Mutating a nanobody against an archaeal Sm domain-containing protein

The target was an Sm domain-containing protein from the TACK group of archaea, possibly one domain of a longer chain. The binder was a 119-residue nanobody, numbered sequentially rather than by an antibody scheme. All structures and binding outcomes here were computed, and none was measured.

Target sequence: MPSEPLKLLFRSVNKTIIVKLKDGSEYMGRLIKCDPTMNLTMTDTQELNNNGDIKTKFGKVLIRGNNILYIKTDL

Starting design: QVQLVESGGGLVQAGGSLRLSCAASGSISNNNVMGWYRQAPGKQRELVAAISNGGETDYADSVKGRFTISRDNAKNTVYLQMNSLKPGDTAVYYCNLFDFIKGTLFIYWGQGTQVTVSS

Backbone model:
């Protein structure tokens, strides 16, 4: 993989990712697009509970980069 | 968890210089990028400069030749030397760390430090 993490994220477009937010919430969905400030548009997005089970289904979601704690790209 | 501690912002006259510092507390991997973003009132946050753990740099066109990013890997500290400052450089500057560990991209932001360039 390239040494630059942004390139890794851009290569995850059209793949399923998991995103953890600073408030403790966690979302699983397919990445549609991202930008250099880590704003994400995701589809088929589901909120996960602490056990990893589906809590809520949202469909298409915009996540602002400043709320993101981490992104899992290799599920 | 990693915390980012910024310093070096302030008020400076046009043509002047400032040096920003940002130290990361805790352990980070060898596959990381540290950098600086800025946000002026009414504008979106934009990349200013970034530097990888291996020293590869990237700069916004608006700051090339005036700003220099560097890092001290022993201290996990990134620096932004800002020369020939212009009023248009006025913004809140945020330190940023992207840390890639075992398939997970961890993202950290500092609190931001104000840089104000007066004419």
């Amino acid at each position: 993989m390239p040494s630059e993490p942004l390139k890794l994220l851009f290569r995850s477009v059209n793949k399923t990712i998991i995103v953890k937010l600073k408030d403790g919430s966690e979302y699983m969905g397919r990445l549609i697009k991202c930008d250099p400030t880590m704003n994400l548009t995701m589809t088929d997005t589901q909120e996960l509970n602490n056990n990893g089970d589906i809590k809520t289904k949202f469909g298409k979601v915009l996540i602002r980069g400043n709320n993101i704690l981490y992104i899992k790209t290799d599920l | 968890q990693v915390q980012l501690v910024e310093s070096g912002g302030g008020l400076v006259q046009a043509g002047g210089s400032l040096r920003l510092s940002c130290a990361a507390s805790g352990s980070i991997s060898n596959n990381n990028v540290m950098g600086w973003y800025r946000q002026a009132p009414g504008k979106q946050r934009e990349l200013v400069a970034a530097i990888s753990n291996g020293g590869e740099t990237d700069y916004a066109d608006s700051v090339k030749g005036r700003f220099t990013i560097s890092r001290d890997n022993a201290k996990n500290t990134v620096y932004l030397q800002m020369n020939s400052l212009k009023p248009g450089d006025t913004a809140v500057y945020y330190c940023n760390l992207f840390d890639f560990i075992k398939g997970t991209l961890f993202i950290y932001w500092g609190q931001g430090t104000q840089v104000t360039v007066s004419s």

The starting nanobody laid CDR3 along a target strand. Binder G103, L105 and I107 made backbone hydrogen bonds with target T73, I71 and L69, respectively, while binder T104 and F106 rested on target Y70. Binder V33, F98 and F100 covered the target's N-terminal helix at P5, L6 and L8, and framework Y37 hydrogen-bonded to the backbone of target P36. Each round mutated the template, meaning the best design so far, and was compared with it.

Round 1 combined G103D and F106L in CDR3. G103 had hydrogen-bonded through its backbone to target T73, and F106 had lain against target Y70. The pair was computed to be unfavorable and was dropped. No reliable pose emerged. An aspartate near target D74 may have been repelled, or leucine may have covered Y70 less well, but the two effects could not be separated.

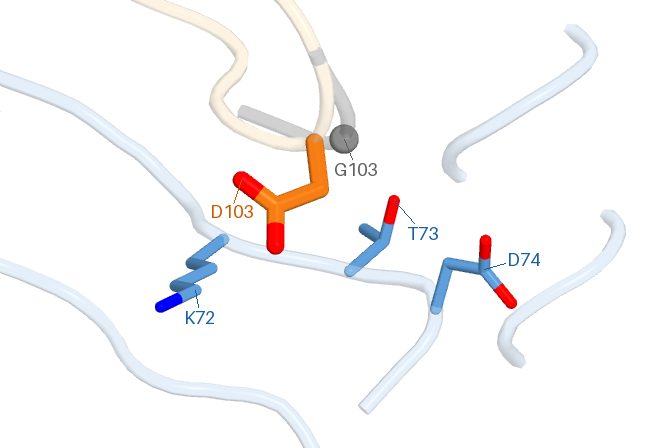
G103D beside target K72, T73 and D74, with the old side chain gray, the new one orange and target residues blue. In every panel, a dashed line is a polar contact in that particular model; some don't hold up in repeat predictions, and the text doesn't count them.

Round 2 made T104G, removing a CDR3 side chain that sat against target Y70 and K72. The variant was a poorer predicted binder, with no dependable pose. Glycine probably gave up that packing and loosened the strand.

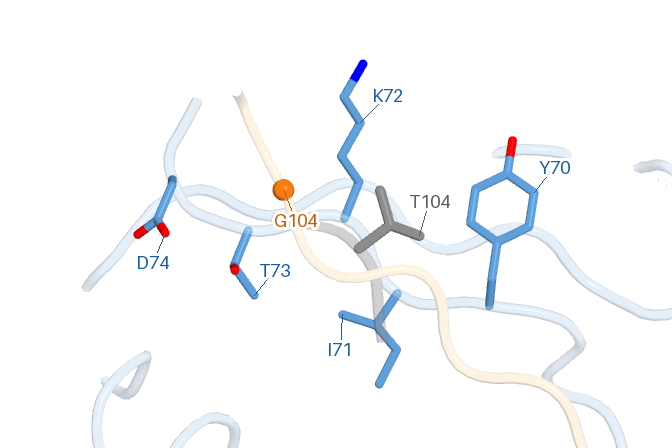
T104G with target residues Y70 through D74.

In round 3, G103M added a long nonpolar side chain where the binder backbone met target T73. This was predicted to diminish binding. The model could not settle on a complex, leaving the cause unclear, though methionine would have offered little to the polar T73 and D74.

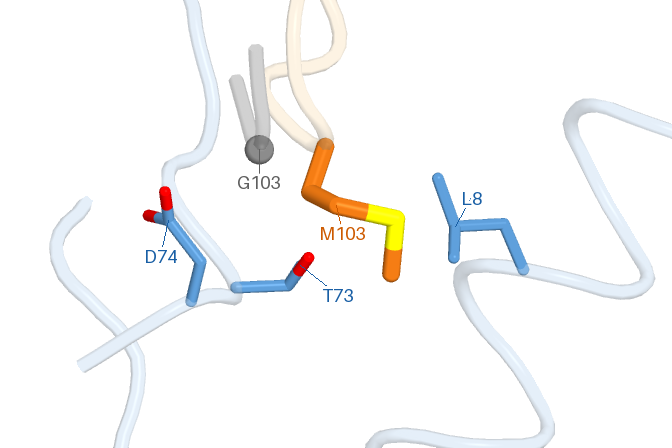
G103M with target L8, T73 and D74.

Round 4 tested T104S, keeping the hydroxyl but removing the methyl of the threonine that touched target Y70 and K72. It was computed to be unfavorable, and its placement was uncertain. A hydroxyl alone seemed insufficient, perhaps because threonine's branch both adds packing surface and favors an extended backbone.

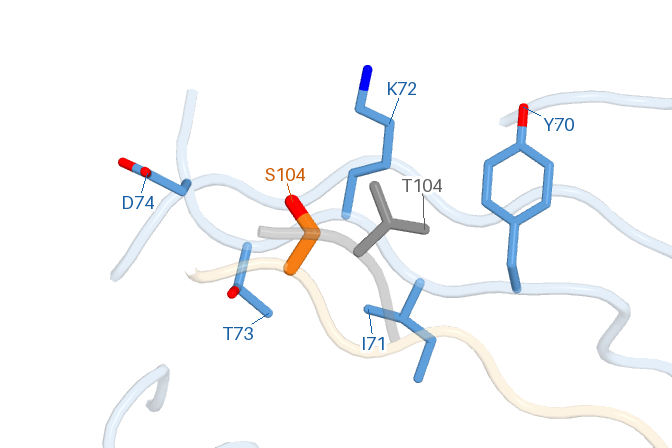
T104S alongside target Y70 through D74.

Round 5 replaced the same threonine, still against target Y70 and K72, through T104D. The result was a poorer predicted binder without a trustworthy pose. Aspartate might have paired with K72, but like glycine and serine it lacks the branched shape that this strand position appeared to prefer.

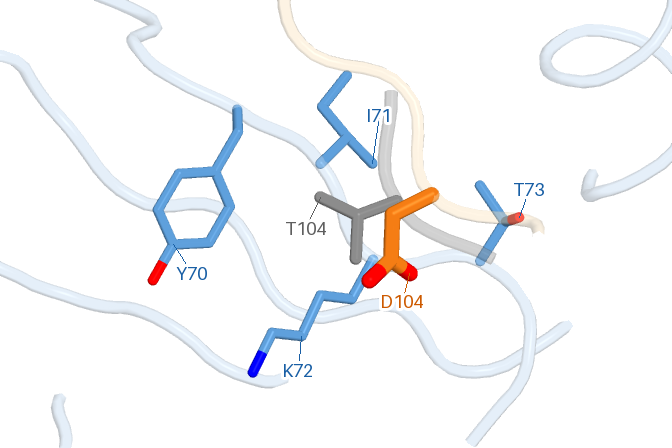
T104D laid onto the earlier design's pose, with target Y70 through T73.

Round 6 introduced N32D in CDR1, where the asparagine had no consistent contact with the target. The mutation was predicted to diminish binding and gave no reliable pose. The contacts did not explain this. The starting design remained the template.

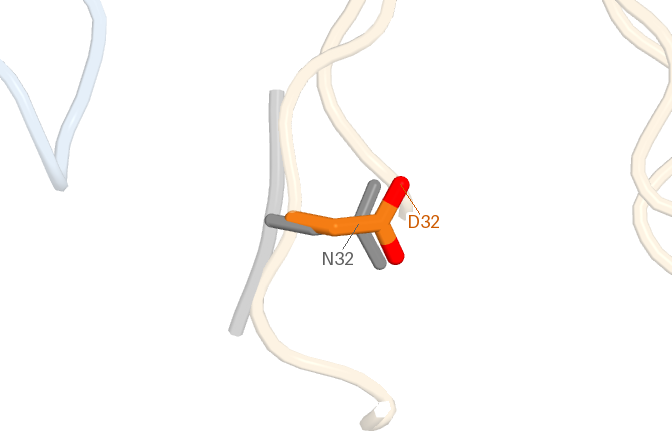
N32D, with no target residue close enough to draw.

Round 7 paired N31F in CDR1 with D58K in CDR2. Neither original residue had touched the target steadily. Together they were predicted to boost binding, and both entered the template. F31 lay against target E4, P5 and L8, while K58 made no lasting contact. Binder L105 also gained target L9, and binder F98 lost target P5. An aromatic ring covering the helix's nonpolar surface was a plausible source of the gain, but neither mutation was tested alone.

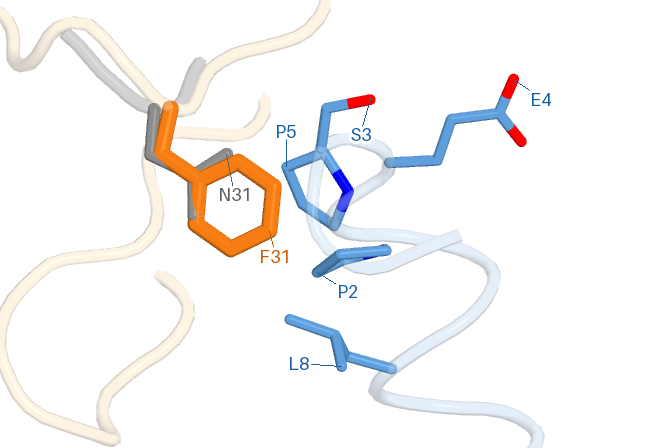
N31F with target P2, S3, E4, P5 and L8.

Round 8 made K102N in CDR3, replacing a lysine that only grazed target D74. This was computed to be strongly unfavorable and was discarded. No dependable pose remained. Losing a positive charge near D74 may have mattered, although so faint a contact hardly explained the size of the drop.

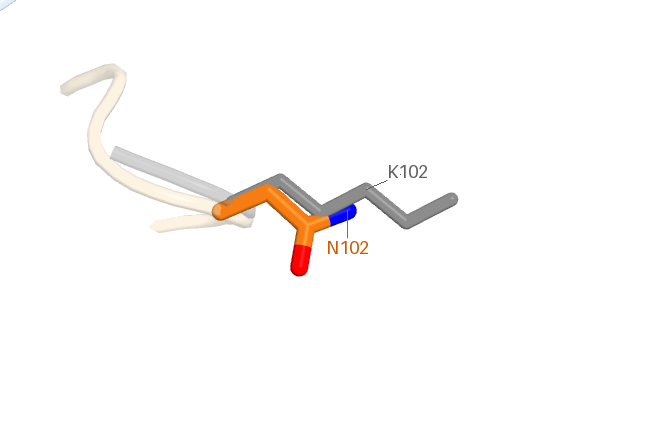
K102N, with no target residue within drawing range.

In round 9, F98L replaced the CDR3 ring that rested on target L6 and M38. The variant was a better predicted binder and became the template. L98 kept both contacts, and framework W109 now reached target M38. The smaller leucine probably fitted this hydrophobic patch more comfortably, letting its neighbors settle closer.

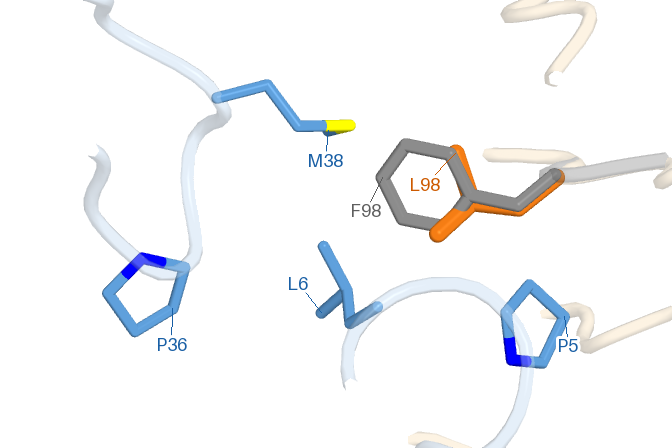
F98L among target P5, L6, P36 and M38.

Round 10 combined F31Y and L98W. F31 had covered target E4, P5 and L8, and L98 had touched target L6 and M38. Binding was predicted to diminish sharply, and neither was kept. There was no reliable pose to inspect. Tryptophan may have crowded a site where leucine had outdone phenylalanine, but the added hydroxyl at position 31 could also have contributed.

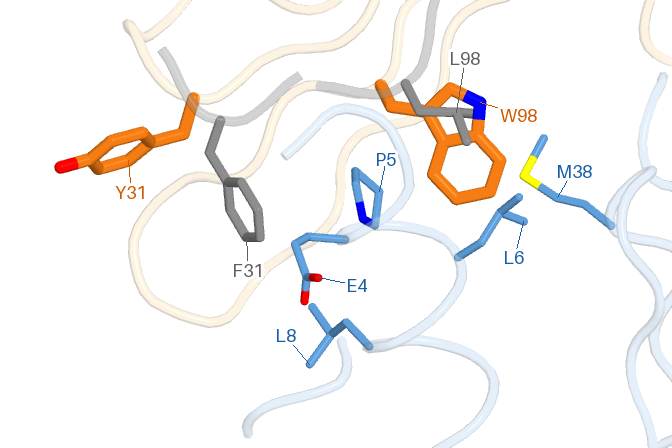
L98W and F31Y with target E4, P5, L6, L8 and M38.

Round 11 brought S52P and T57S into CDR2, at positions with no regular target contact. The pair was computed to be neutral, so the template stood. P52 touched target E4, while S57 stayed clear. A small contact with a charged, peripheral side chain presumably offered little.

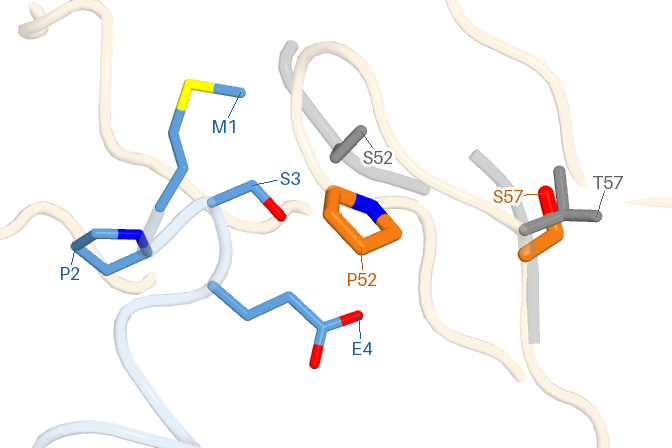
S52P and T57S near target M1, P2, S3 and E4.

Round 12 tried N30S at a CDR1 residue that did not consistently reach the target. Predicted binding was essentially unchanged, and the mutation was not retained. Serine made no steady contact either, as might be expected when one small polar residue replaces another outside the interface.

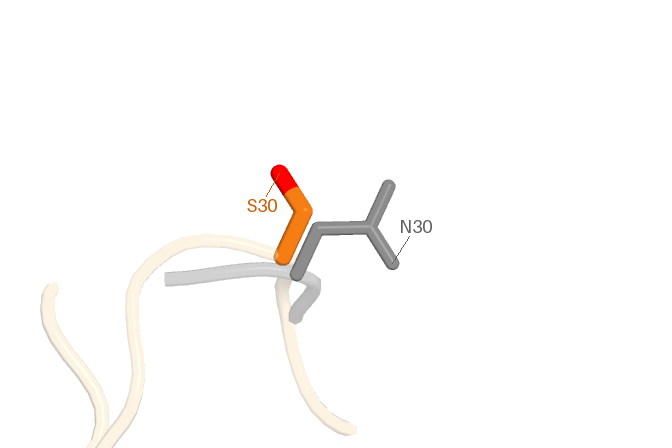
N30S, with no target residue near enough to show.

Round 13 made L105M in CDR3. The leucine had leaned on target L9 and shared a backbone hydrogen bond with target I71. The variant was an equally good predicted binder and was set aside. M105 preserved both interactions and added packing against I71. Binder Y37 and L47 gained packing on target P36, and binder A50 on target P5, but binder F31 lost target E4 and P5, and binder L98 lost target L6. These shifts may have cancelled out.

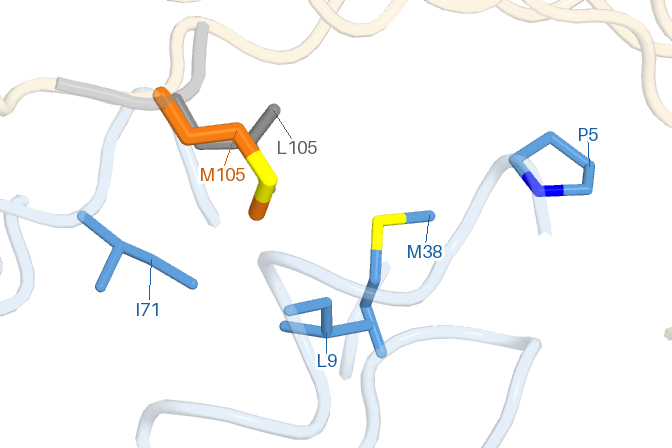
L105M with target P5, L9, M38 and I71.

In round 14, G103R placed a long, positive side chain on the residue whose backbone bonded to target T73. It was computed to be neutral and was not carried forward. R103 kept the backbone bonds, lay against target D74 and formed a salt bridge with it. Exposed salt bridges often repay little more than the cost of shedding water and ordering the side chains. Glycine was evidently not essential here, although aspartate and methionine had been tried on an earlier template.

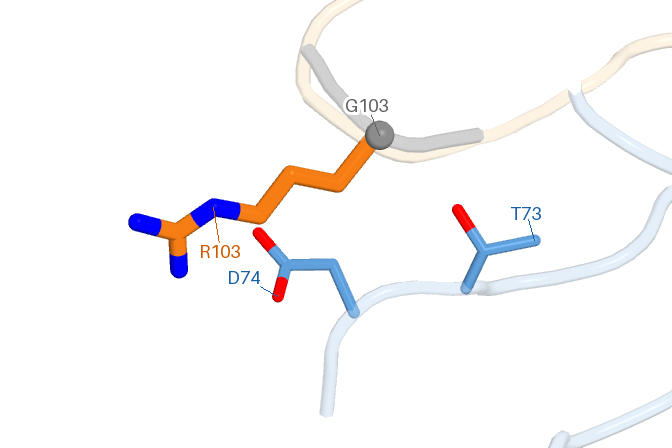
G103R beside target T73 and D74.

Round 15 tested L105V, shortening the residue that touched target L9 and bonded to the backbone of target I71. The mutation was predicted to diminish binding, so leucine stayed. V105 retained both interactions, but binder F31 lost target L8 while binder V33 picked up target S3. Since methionine had been tolerated, the position probably needed more reach than valine provided to fill the space between helix and strand.

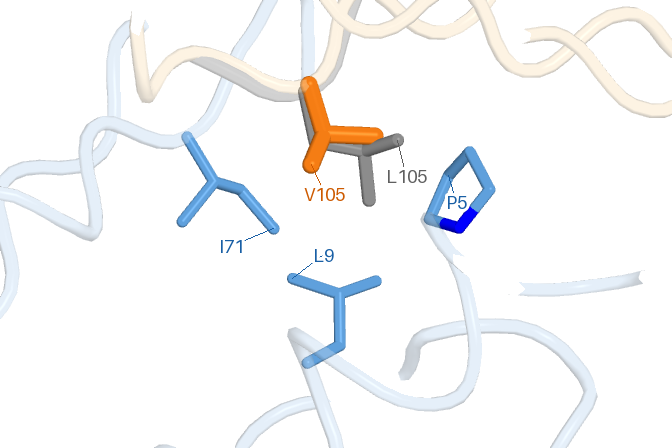
L105V with target P5, L9 and I71.

Round 16 made F100I, replacing a CDR3 ring that lay over target P5 and L8. Predicted binding held level, and the template was unchanged. I100 kept both contacts and added target E4. Binder V33, K58 and L105 gained target S3, M1 and P5, respectively, while binder F31 lost target P5 and L8. Position 100 seemed to need hydrophobic bulk rather than a ring specifically.

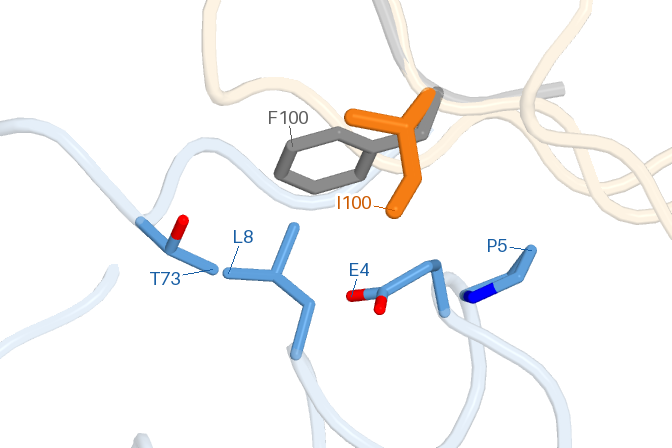
F100I with target E4, P5, L8 and T73.

Round 17 introduced V33A in CDR1, where valine rested on target P5. This was computed to be favorable and was adopted into the template. A33 still touched P5, so the contacts alone did not explain the gain. A smaller side chain may have let the rigid proline sit more snugly against the nanobody.

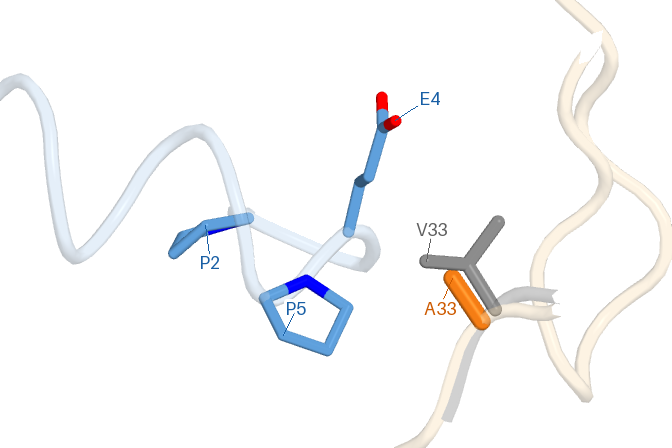
V33A next to target P2, E4 and P5.

Round 18 paired N32G with I107M. N32 had only brushed target S3 and P5, whereas I107 had nestled against target M38, I68 and I71 and hydrogen-bonded to the backbone of target L69. The variant was a much poorer predicted binder and was dropped. It had no dependable pose. Methionine may have disturbed a closely fitted strand anchor, or glycine may have loosened CDR1, and neither could be singled out.

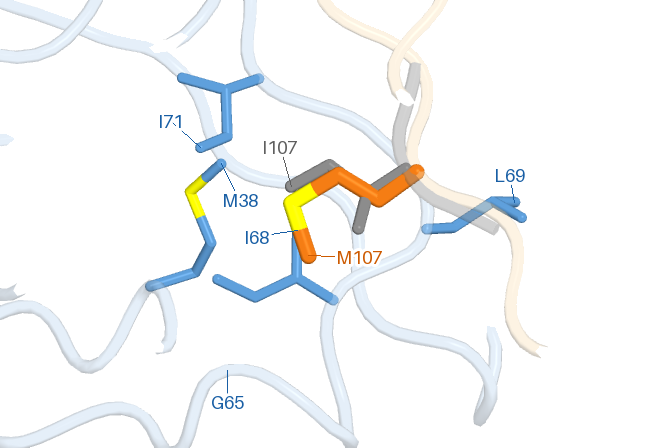
I107M among target M38, G65, I68, L69 and I71.

The best design overall came from round 17 and carried N31F, V33A, D58K and F98L. It was a far better predicted binder than the start, with a confidently modelled interface. The CDR3 backbone pairing persisted, binder F31 spanned target P2 through P5 as well as L8, and binder E56 hydrogen-bonded to target S3.

Final design: QVQLVESGGGLVQAGGSLRLSCAASGSISNFNAMGWYRQAPGKQRELVAAISNGGETKYADSVKGRFTISRDNAKNTVYLQMNSLKPGDTAVYYCNLLDFIKGTLFIYWGQGTQVTVSS

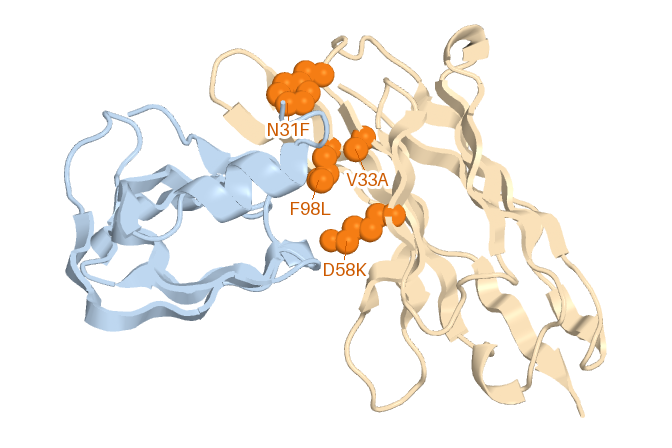
The whole final complex, with the target pale blue, the binder pale orange and side chains that differ from the start as orange spheres.

The predictions favored a binder that paired its CDR3 backbone with target L69, I71 and T73 while covering the neighboring helix with well-sized hydrophobic groups. Along the strand, they favored threonine at binder position 104 against target Y70 and K72, and leucine or methionine at 105 against target L9. Binder F106 on target Y70, I107 on target M38, I68 and I71, and Y37 at target P36 completed that face, though none was varied alone. Over target P5, L6, L8 and M38, the preferred set was alanine at binder 33, leucine at 98, phenylalanine or isoleucine at 100, and phenylalanine at 31, which arrived together with K58.

The predictions argued against glycine, serine or aspartate at binder 104, valine at 105, methionine at 103, aspartate at 32 and especially asparagine in place of K102. The pairs G103D with F106L, F31Y with L98W, and N32G with I107M were also disfavored. Extra contacts with target E4 or D74 brought no predicted gain in the rounds that were neutral, and a close fit around target P5, L6 and M38 appeared more valuable than added bulk.